The target is thioredoxin from Clostridiaceae.

Target sequence: MLEVNGLNFDKEVLGEGKLVVADFWASWCNPCKMLMSILSEVSEEMGEKVKFVKINVEDNPQLAQKFNVKNLPTLMVFNEGELKDMMVGFKPKPQVKSFVQKNL

Starting nanobody (VHH), numbered sequentially along the chain: EVQLLESGGGLVQPGGSLRLSCAASGRTSSSYAVGWFRQAPGKGREFVATISGSGGSTYYGDSVKGRFTISRDNSKNTAYLQMNSLRAEDTAVYYCAAGEDDDDYVFIPETSDYWGQGTQVTVSS

Predicted complex (target, then binder):
Amino acid sequence: MLEVNGLNFDKEVLGEGKLVVADFWASWCNPCKMLMSILSEVSEEMGEKVKFVKINVEDNPQLAQKFNVKNLPTLMVFNEGELKDMMVGFKPKPQVKSFVQKNL
Amino acid sequence: EVQLLESGGGLVQPGGSLRLSCAASGRTSSSYAVGWFRQAPGKGREFVATISGSGGSTYYGDSVKGRFTISRDNSKNTAYLQMNSLRAEDTAVYYCAAGEDDDDYVFIPETSDYWGQGTQVTVSS
């Protein structure tokens, strides 16, 4: 998954034409690592329709603050530069796929 | 609404120990997560530790893992941060924050809109 920070967020997330799923995470966050494994699998299955990116909140506190991320992990769905949907917390793969698919 | 008061900061020598307290009042729910973050002059907020409402889950920033221990005593509505093997790099103002408690996610205190006044920890080199 592409790593996004304050320098490339506008280009890679807001400037992307297809649906973007952004994963806010931290290195110490065990539920984040579990979800990231699931997102890797979902990305392989849906990567032609959906761009998956990750945002480290330790390195990007201003992005986490801008989007009011208070809990980890948090998935945000962007379409055509706009925040469309959000999922907070770990969910099993079927629920993650359903969450992404409902926004297509 | 939860009001938080940090205490226990001070001046210590490298290798020394301190215990910080985060006393909560006005709690309106049965459980809440508590987290600590710190800020040194000229630096951004750094995650230190978070503990679930039950105390069953704890998480630590990489820079403090193995040296700091977060705990809580729910009968006193107080969370503690035991800081051992202190280094000069630990010098900062330490803040505590409270958030929602859930099994599926972890509270990150450094993005909170509400925290205490902070307590200064200074480790003299």

Every structure and every statement about binding below comes from computation, and none from experiment.

Round 1. What does V106F, in the binder's CDR3, do to the starting design?

Result: The predicted loss is large. Val106 rests against the target's Trp28 and Pro31, while its backbone hydrogen-bonds to that of the target's Leu72. With phenylalanine, no reliable complex emerges, perhaps because a residue held by its backbone has little freedom to fit a ring. The starting design remains the incumbent, the best so far.

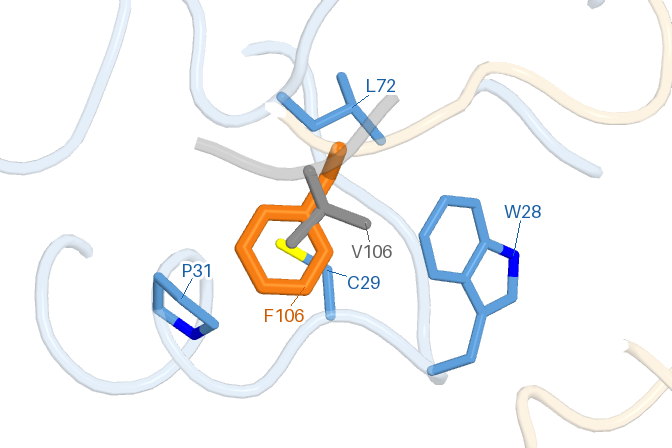
V106F is shown with the target's Trp28, Cys29, Pro31 and Leu72, with the old side chain gray, the new one orange and target residues blue. Here and below, any dashes link polar atoms that lie close in one sampled model; the text follows the consensus of the predictions, so the two can differ.

Round 2. How does tyrosine fare at the same position, in V106Y?

Result: Predicted affinity is much lower, and the binder has no dependable placement. Tyrosine adds a hydroxyl to the same ring, so it probably also crowds the space that valine fills beside the target's Trp28 and Pro31. The incumbent stays.

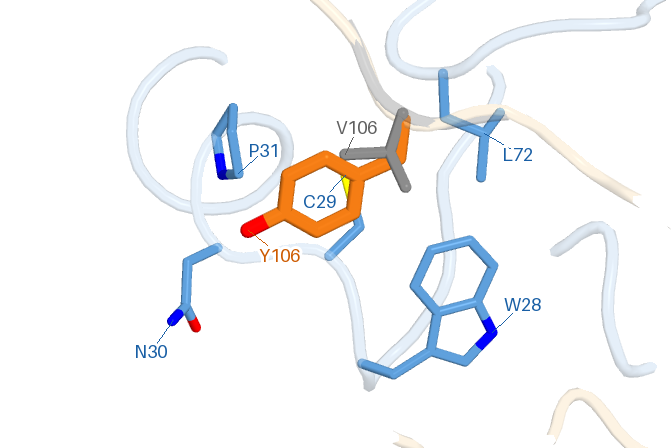
V106Y is shown with the target's Trp28, Asn30, Pro31 and Leu72.

Round 3. What follows from the CDR3 pair D104S/F107W?

Result: The modelled interaction gets much weaker. The binder's Asp104 pairs its backbone with the target's Phe90 and forms a salt bridge with Lys91, whereas its Phe107 only grazes the target's Trp28, Lys70 and Asn71. The variant's position is too uncertain to trace new contacts, and neither substitution can be blamed alone. Both are dropped.

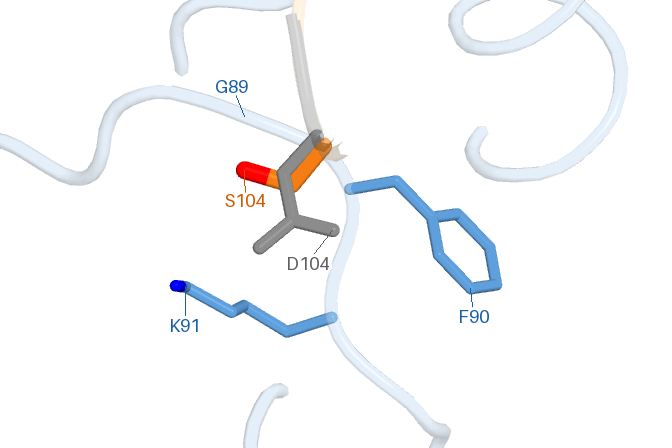
D104S is shown with the target's Gly89, Phe90 and Lys91.

Round 4. What happens with Y59D, in CDR2?

Result: This substitution is expected to reduce affinity sharply. The binder's Tyr59 lies against the target's Trp28 and Asn30, and with aspartate there is no trustworthy pose. A short, charged side chain is plausibly a poor replacement for a broad ring next to tryptophan. Tyr59 is retained.

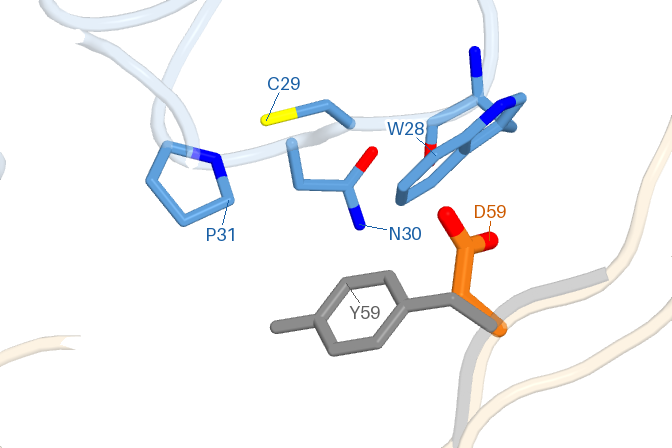
Y59D, laid onto the earlier design's pose, is shown with the target's Trp28, Cys29, Asn30 and Pro31.

Round 5. What is the effect of I108W, in CDR3?

Result: The modelled interaction gets stronger. Ile108 touches the target's Trp28, Val69, Lys70 and Leu72. Tryptophan keeps Trp28, Leu72 and the backbone hydrogen bond to Lys70, but its packing shifts from Val69 and Lys70 to Val57 and Glu58. The larger ring system probably fills this mostly nonpolar site better.

Elsewhere, the binder's Val106 gains contact with the target's Cys29, and its Asp104 loses the salt bridge to Lys91. This variant becomes the incumbent.

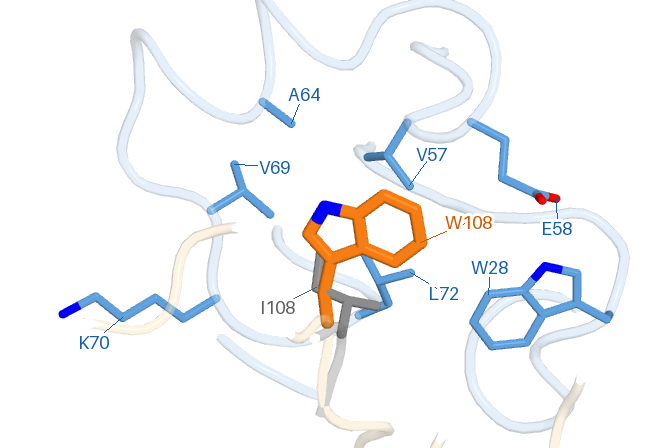
I108W is shown with the target's Trp28, Val57, Glu58, Val69, Lys70 and Leu72.

Round 6. With Trp108 in place, what comes of D101T/D104N in CDR3?

Result: There is a predicted gain. Binder position 101 has no consistent target contact before or after. Asn104 keeps the aspartate's backbone bond and packing with the target's Phe90, but no longer touches Gly89. These contacts do not explain the gain. Shedding negative charges that have no salt bridge to the target may help, though the two effects cannot be separated. Both substitutions are carried forward.

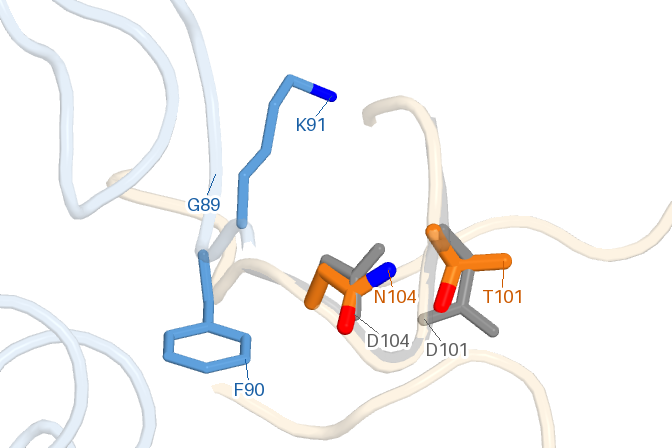
D101T/D104N is shown with the target's Gly89, Phe90 and Lys91.

Round 7. How does V106F behave in the new incumbent?

Result: Predicted affinity falls steeply. The binder's Val106 now nestles among the target's Trp28, Cys29 and Pro31, and phenylalanine again leaves the complex without a settled arrangement. The changes nearby do not appear to have made room for a ring. Valine stays.

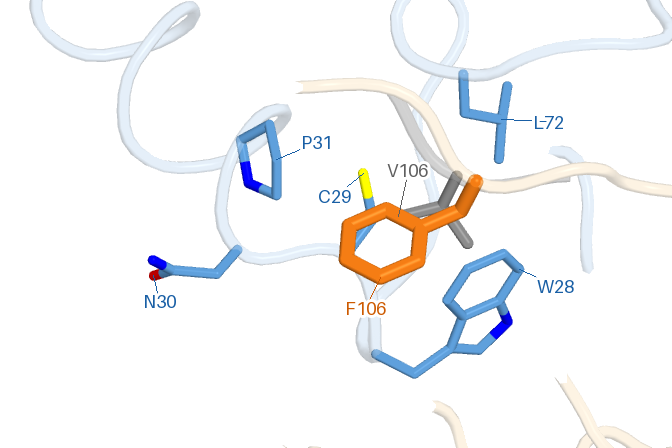
V106F is shown with the target's Trp28, Cys29, Pro31 and Leu72.

Round 8. What about V106Y/W108I, which returns position 108 to its original residue?

Result: The pair brings a large predicted loss and no credible pose. It replaces both the valine beside the target's Cys29 and Pro31 and the tryptophan that reaches its Val57 and Glu58. Earlier rounds count against each change separately, so both may contribute. Neither is kept.

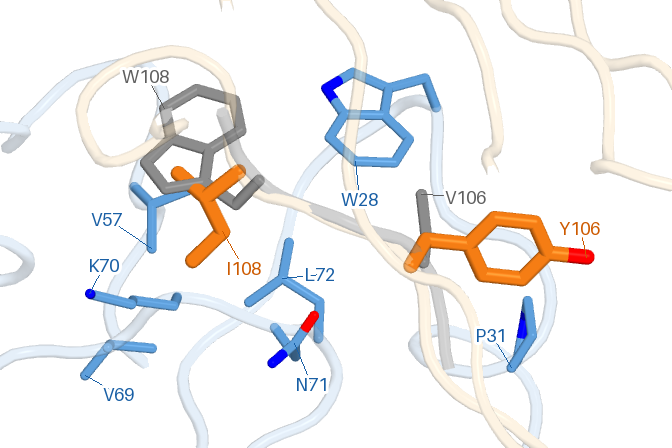
V106Y/W108I is shown with the target's Trp28, Pro31, Val57, Lys70 and Leu72.

Round 9. What does a charged side chain do, in V106E?

Result: The modelled interaction weakens greatly, and the binder cannot be placed with confidence. Glutamate is longer than valine and costly to remove from water, and the target's Trp28, Cys29 and Pro31 offer no opposite charge. The site probably needs a residue that is both small and nonpolar. The incumbent holds.

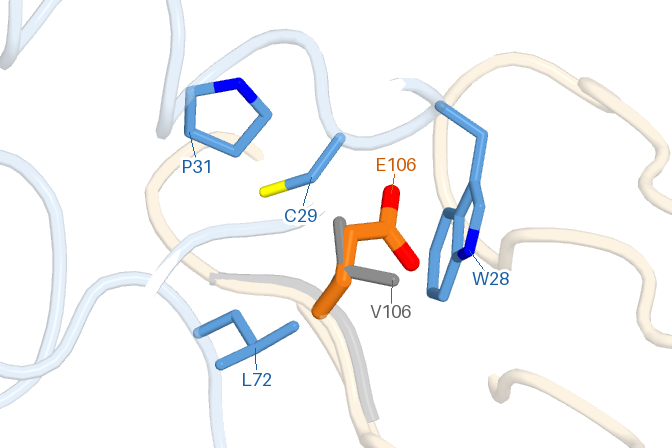
V106E is shown with the target's Trp28, Cys29, Pro31 and Leu72.

Round 10. What does Y105I change, one step back along CDR3?

Result: Predicted affinity is about the same. Tyr105 lies across the target's Asn71, Val88 and Gly89, while isoleucine touches only Asn71. The ring's additional reach therefore seems to be worth little. The incumbent keeps its tyrosine.

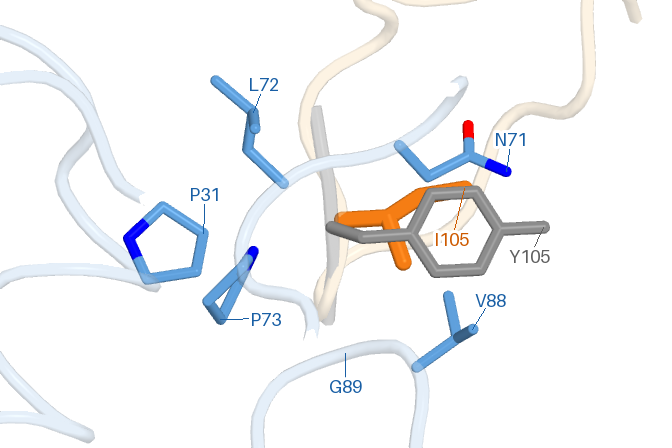
Y105I is shown with the target's Asn71, Pro73, Val88 and Gly89.

Round 11. How does the CDR3 combination Y105N/D113V perform?

Result: It is expected to reduce affinity greatly, and it yields no reliable complex. It removes the binder's Tyr105 ring along with Asp113, which forms a salt bridge with the target's Lys70. Since the ring was dispensable in round 10, suspicion falls on the lost charge, but asparagine may itself be a poor fit. Both are set aside.

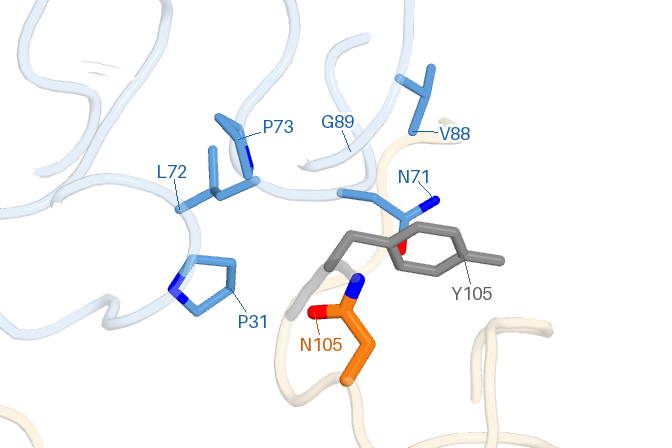
Y105N, laid onto the earlier design's pose, is shown with the target's Asn71, Pro73, Val88 and Gly89.

Round 12. Where does Y105Q lead?

Result: Predicted affinity is higher. Glutamine gives up tyrosine's contacts with the target's Val88 and Gly89, but stays against Asn71 and hydrogen-bonds to it. The binder's Thr101 and the backbone of its Glu100 now bond to Asn71 too, and its Asn104 touches the target's Gly89.

An amide can both donate and accept hydrogen bonds, so it probably suits this polar spot better than tyrosine or isoleucine, which only lean on it. Gln105 joins the incumbent.

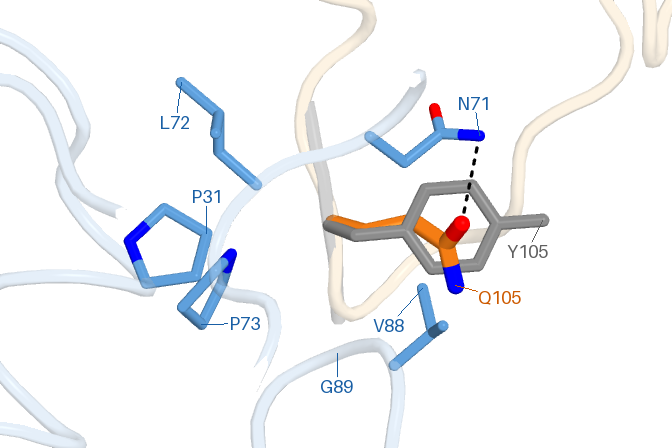
Y105Q is shown with the target's Asn71, Pro73, Val88 and Gly89.

Round 13. What happens when N104W puts a large aromatic residue in CDR3?

Result: The modelled interaction gets weaker. Tryptophan preserves the backbone pairing and packing with the target's Phe90. It loses the Gly89 contact, and also the hydrogen bond from asparagine's side chain to the Phe90 backbone. The binder's Thr50 also loses contact with the target's Trp28, and its Glu100 with Asn71. Bulk apparently cannot replace a well-placed amide, and Asn104 stays.

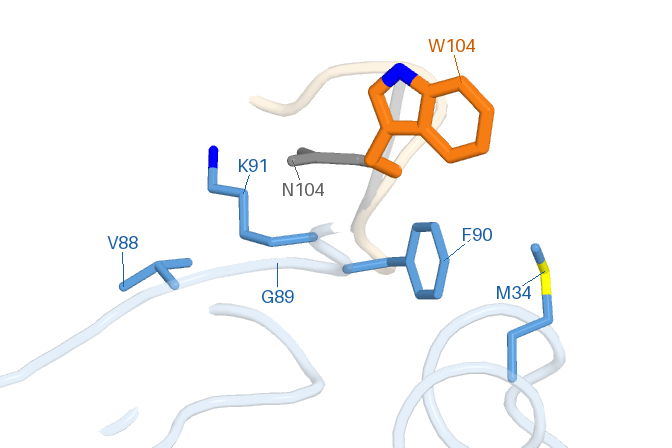
N104W is shown with the target's Met34, Gly89, Phe90 and Lys91.

Round 14. What is the outcome of N104F/D113P?

Result: A large loss is predicted. Phe104 keeps the backbone pairing with the target's Phe90, but lacks asparagine's side-chain bond and Gly89 contact. Pro113 touches the target's Lys70 without being able to form a salt bridge, and the binder's Thr50 leaves the target's Trp28. Either substitution could be costly, and their shares are unknown. The incumbent is unchanged.

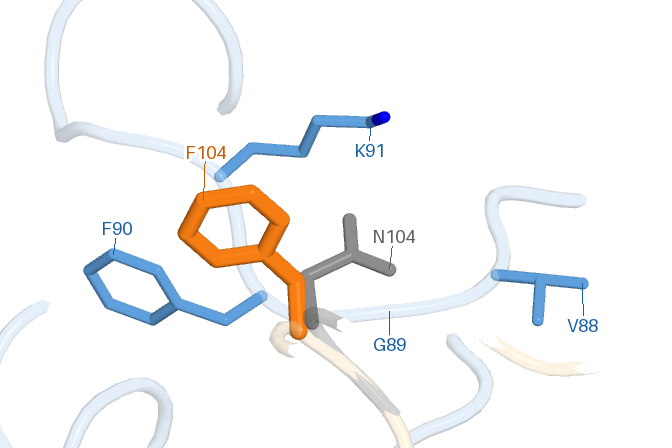
N104F is shown with the target's Val88, Gly89, Phe90 and Lys91.

Round 15. What difference does E110V make, further along CDR3?

Result: The modelled interaction is essentially unchanged. Glu110 only brushes the target's Pro61, and valine has no lasting contact, as befits a position at the rim. The binder's Thr50 loses the target's Trp28, and its Asn104 loses Gly89 and the side-chain bond to Phe90. Those losses alone are thus unlikely to explain a setback in other rounds. Glu110 remains.

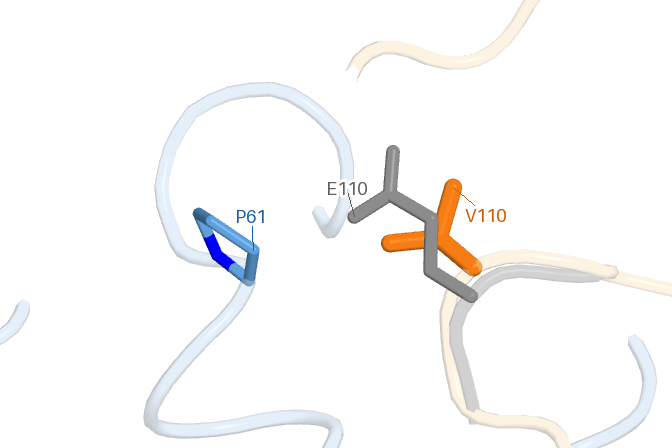
E110V is shown with the target's Pro61.

Round 16. How does Y59M/D113W, spanning CDR2 and CDR3, compare?

Result: Predicted affinity is far lower. The binder's Tyr59 covers the target's Trp28, Cys29 and Asn30, and methionine trades Cys29 for Pro31. Trp113 lies against the target's Lys70 in place of the salt bridge. The binder's Thr50 also loses the target's Trp28, and its Thr101 loses the bond to Asn71. The missing ring and the missing charge are both plausible causes, and neither substitution is kept.

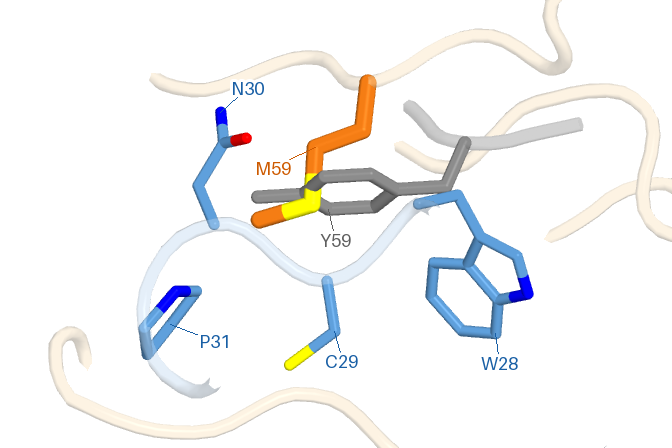
Y59M is shown with the target's Trp28, Cys29, Asn30 and Pro31.

Round 17. What does V106T do, given that threonine has nearly the shape of valine?

Result: It is expected to reduce affinity severely. Threonine keeps the contacts with the target's Trp28, Cys29 and Pro31 and the backbone bond to Leu72. The binder's Asn104 loses the target's Gly89 and its side-chain bond to Phe90, but that was tolerated in round 15. A likelier cause is a hydroxyl buried where a methyl group sat, which suggests that polarity matters here as well as size. Val106 is retained.

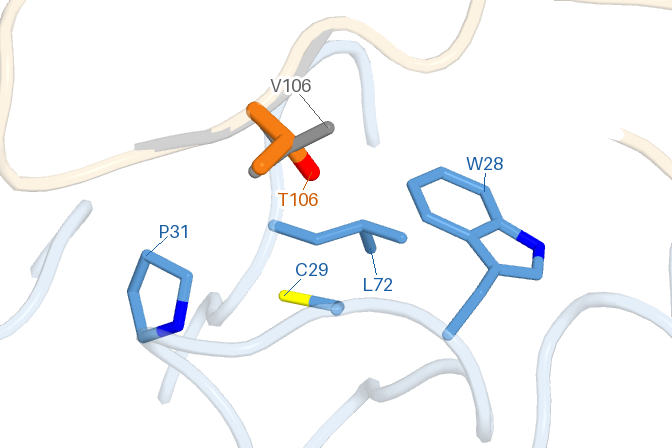
V106T is shown with the target's Trp28, Cys29, Pro31 and Leu72.

Round 18. How does a different ring serve in CDR2, with Y59H?

Result: There is a predicted loss. Histidine still touches the target's Trp28 but not Cys29 or Asn30, and the binder's Thr50 loses its own contact with Trp28. The smaller, more polar ring probably covers this surface less well than tyrosine. The incumbent stands.

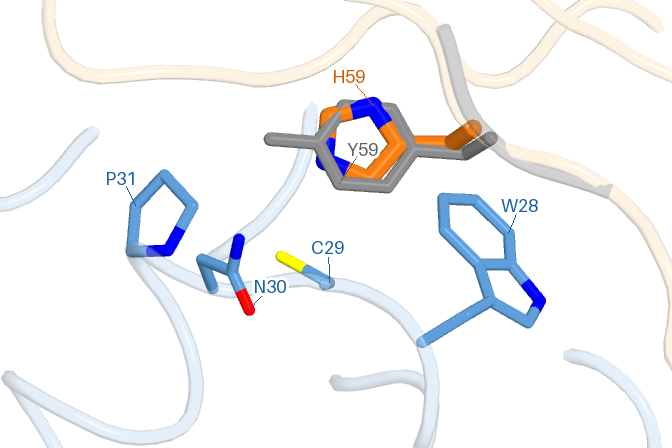
Y59H is shown with the target's Trp28, Cys29, Asn30 and Pro31.

The best design overall is the one from round 12, carrying D101T/D104N/Y105Q/I108W. Its predicted affinity is much higher than that of the starting nanobody, and its interface is modelled with confidence.

Final sequence: EVQLLESGGGLVQPGGSLRLSCAASGRTSSSYAVGWFRQAPGKGREFVATISGSGGSTYYGDSVKGRFTISRDNSKNTAYLQMNSLRAEDTAVYYCAAGETDDNQVFWPETSDYWGQGTQVTVSS

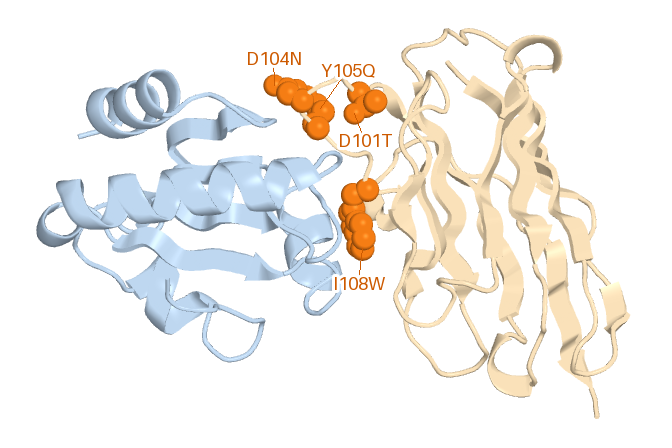
The whole final complex is shown with the target pale blue, the binder pale orange and the side chains that differ from the start as orange spheres.

The predictions favor a binder that surrounds the target's Trp28 with aromatic and nonpolar surface. Binder residues Phe47, Thr50, Tyr59, Val106 and Trp108 all meet it. Position 108 benefits from a large ring that extends to the target's Val57 and Glu58. Position 106 needs the small, nonpolar valine, and position 59 does best with tyrosine among the residues tried.

The rest of the modelled interface is largely polar. The backbones of binder residues 104, 106 and 108 bond to the target's Phe90, Leu72 and Lys70, and the binder's Thr111 bonds to the backbone of the target's Val69. Glutamine is favored at 105, where it joins the binder's Glu100 and Thr101 around the target's Asn71. Asparagine suits 104, although it arrived together with Thr101. Asp113 seems worth keeping opposite the target's Lys70, since every variant without it has a large predicted loss, though each also carries another substitution.

The predictions argue against rings, negative charge or even a hydroxyl at 106, against bulky aromatics at 104, and against aspartate or histidine at 59.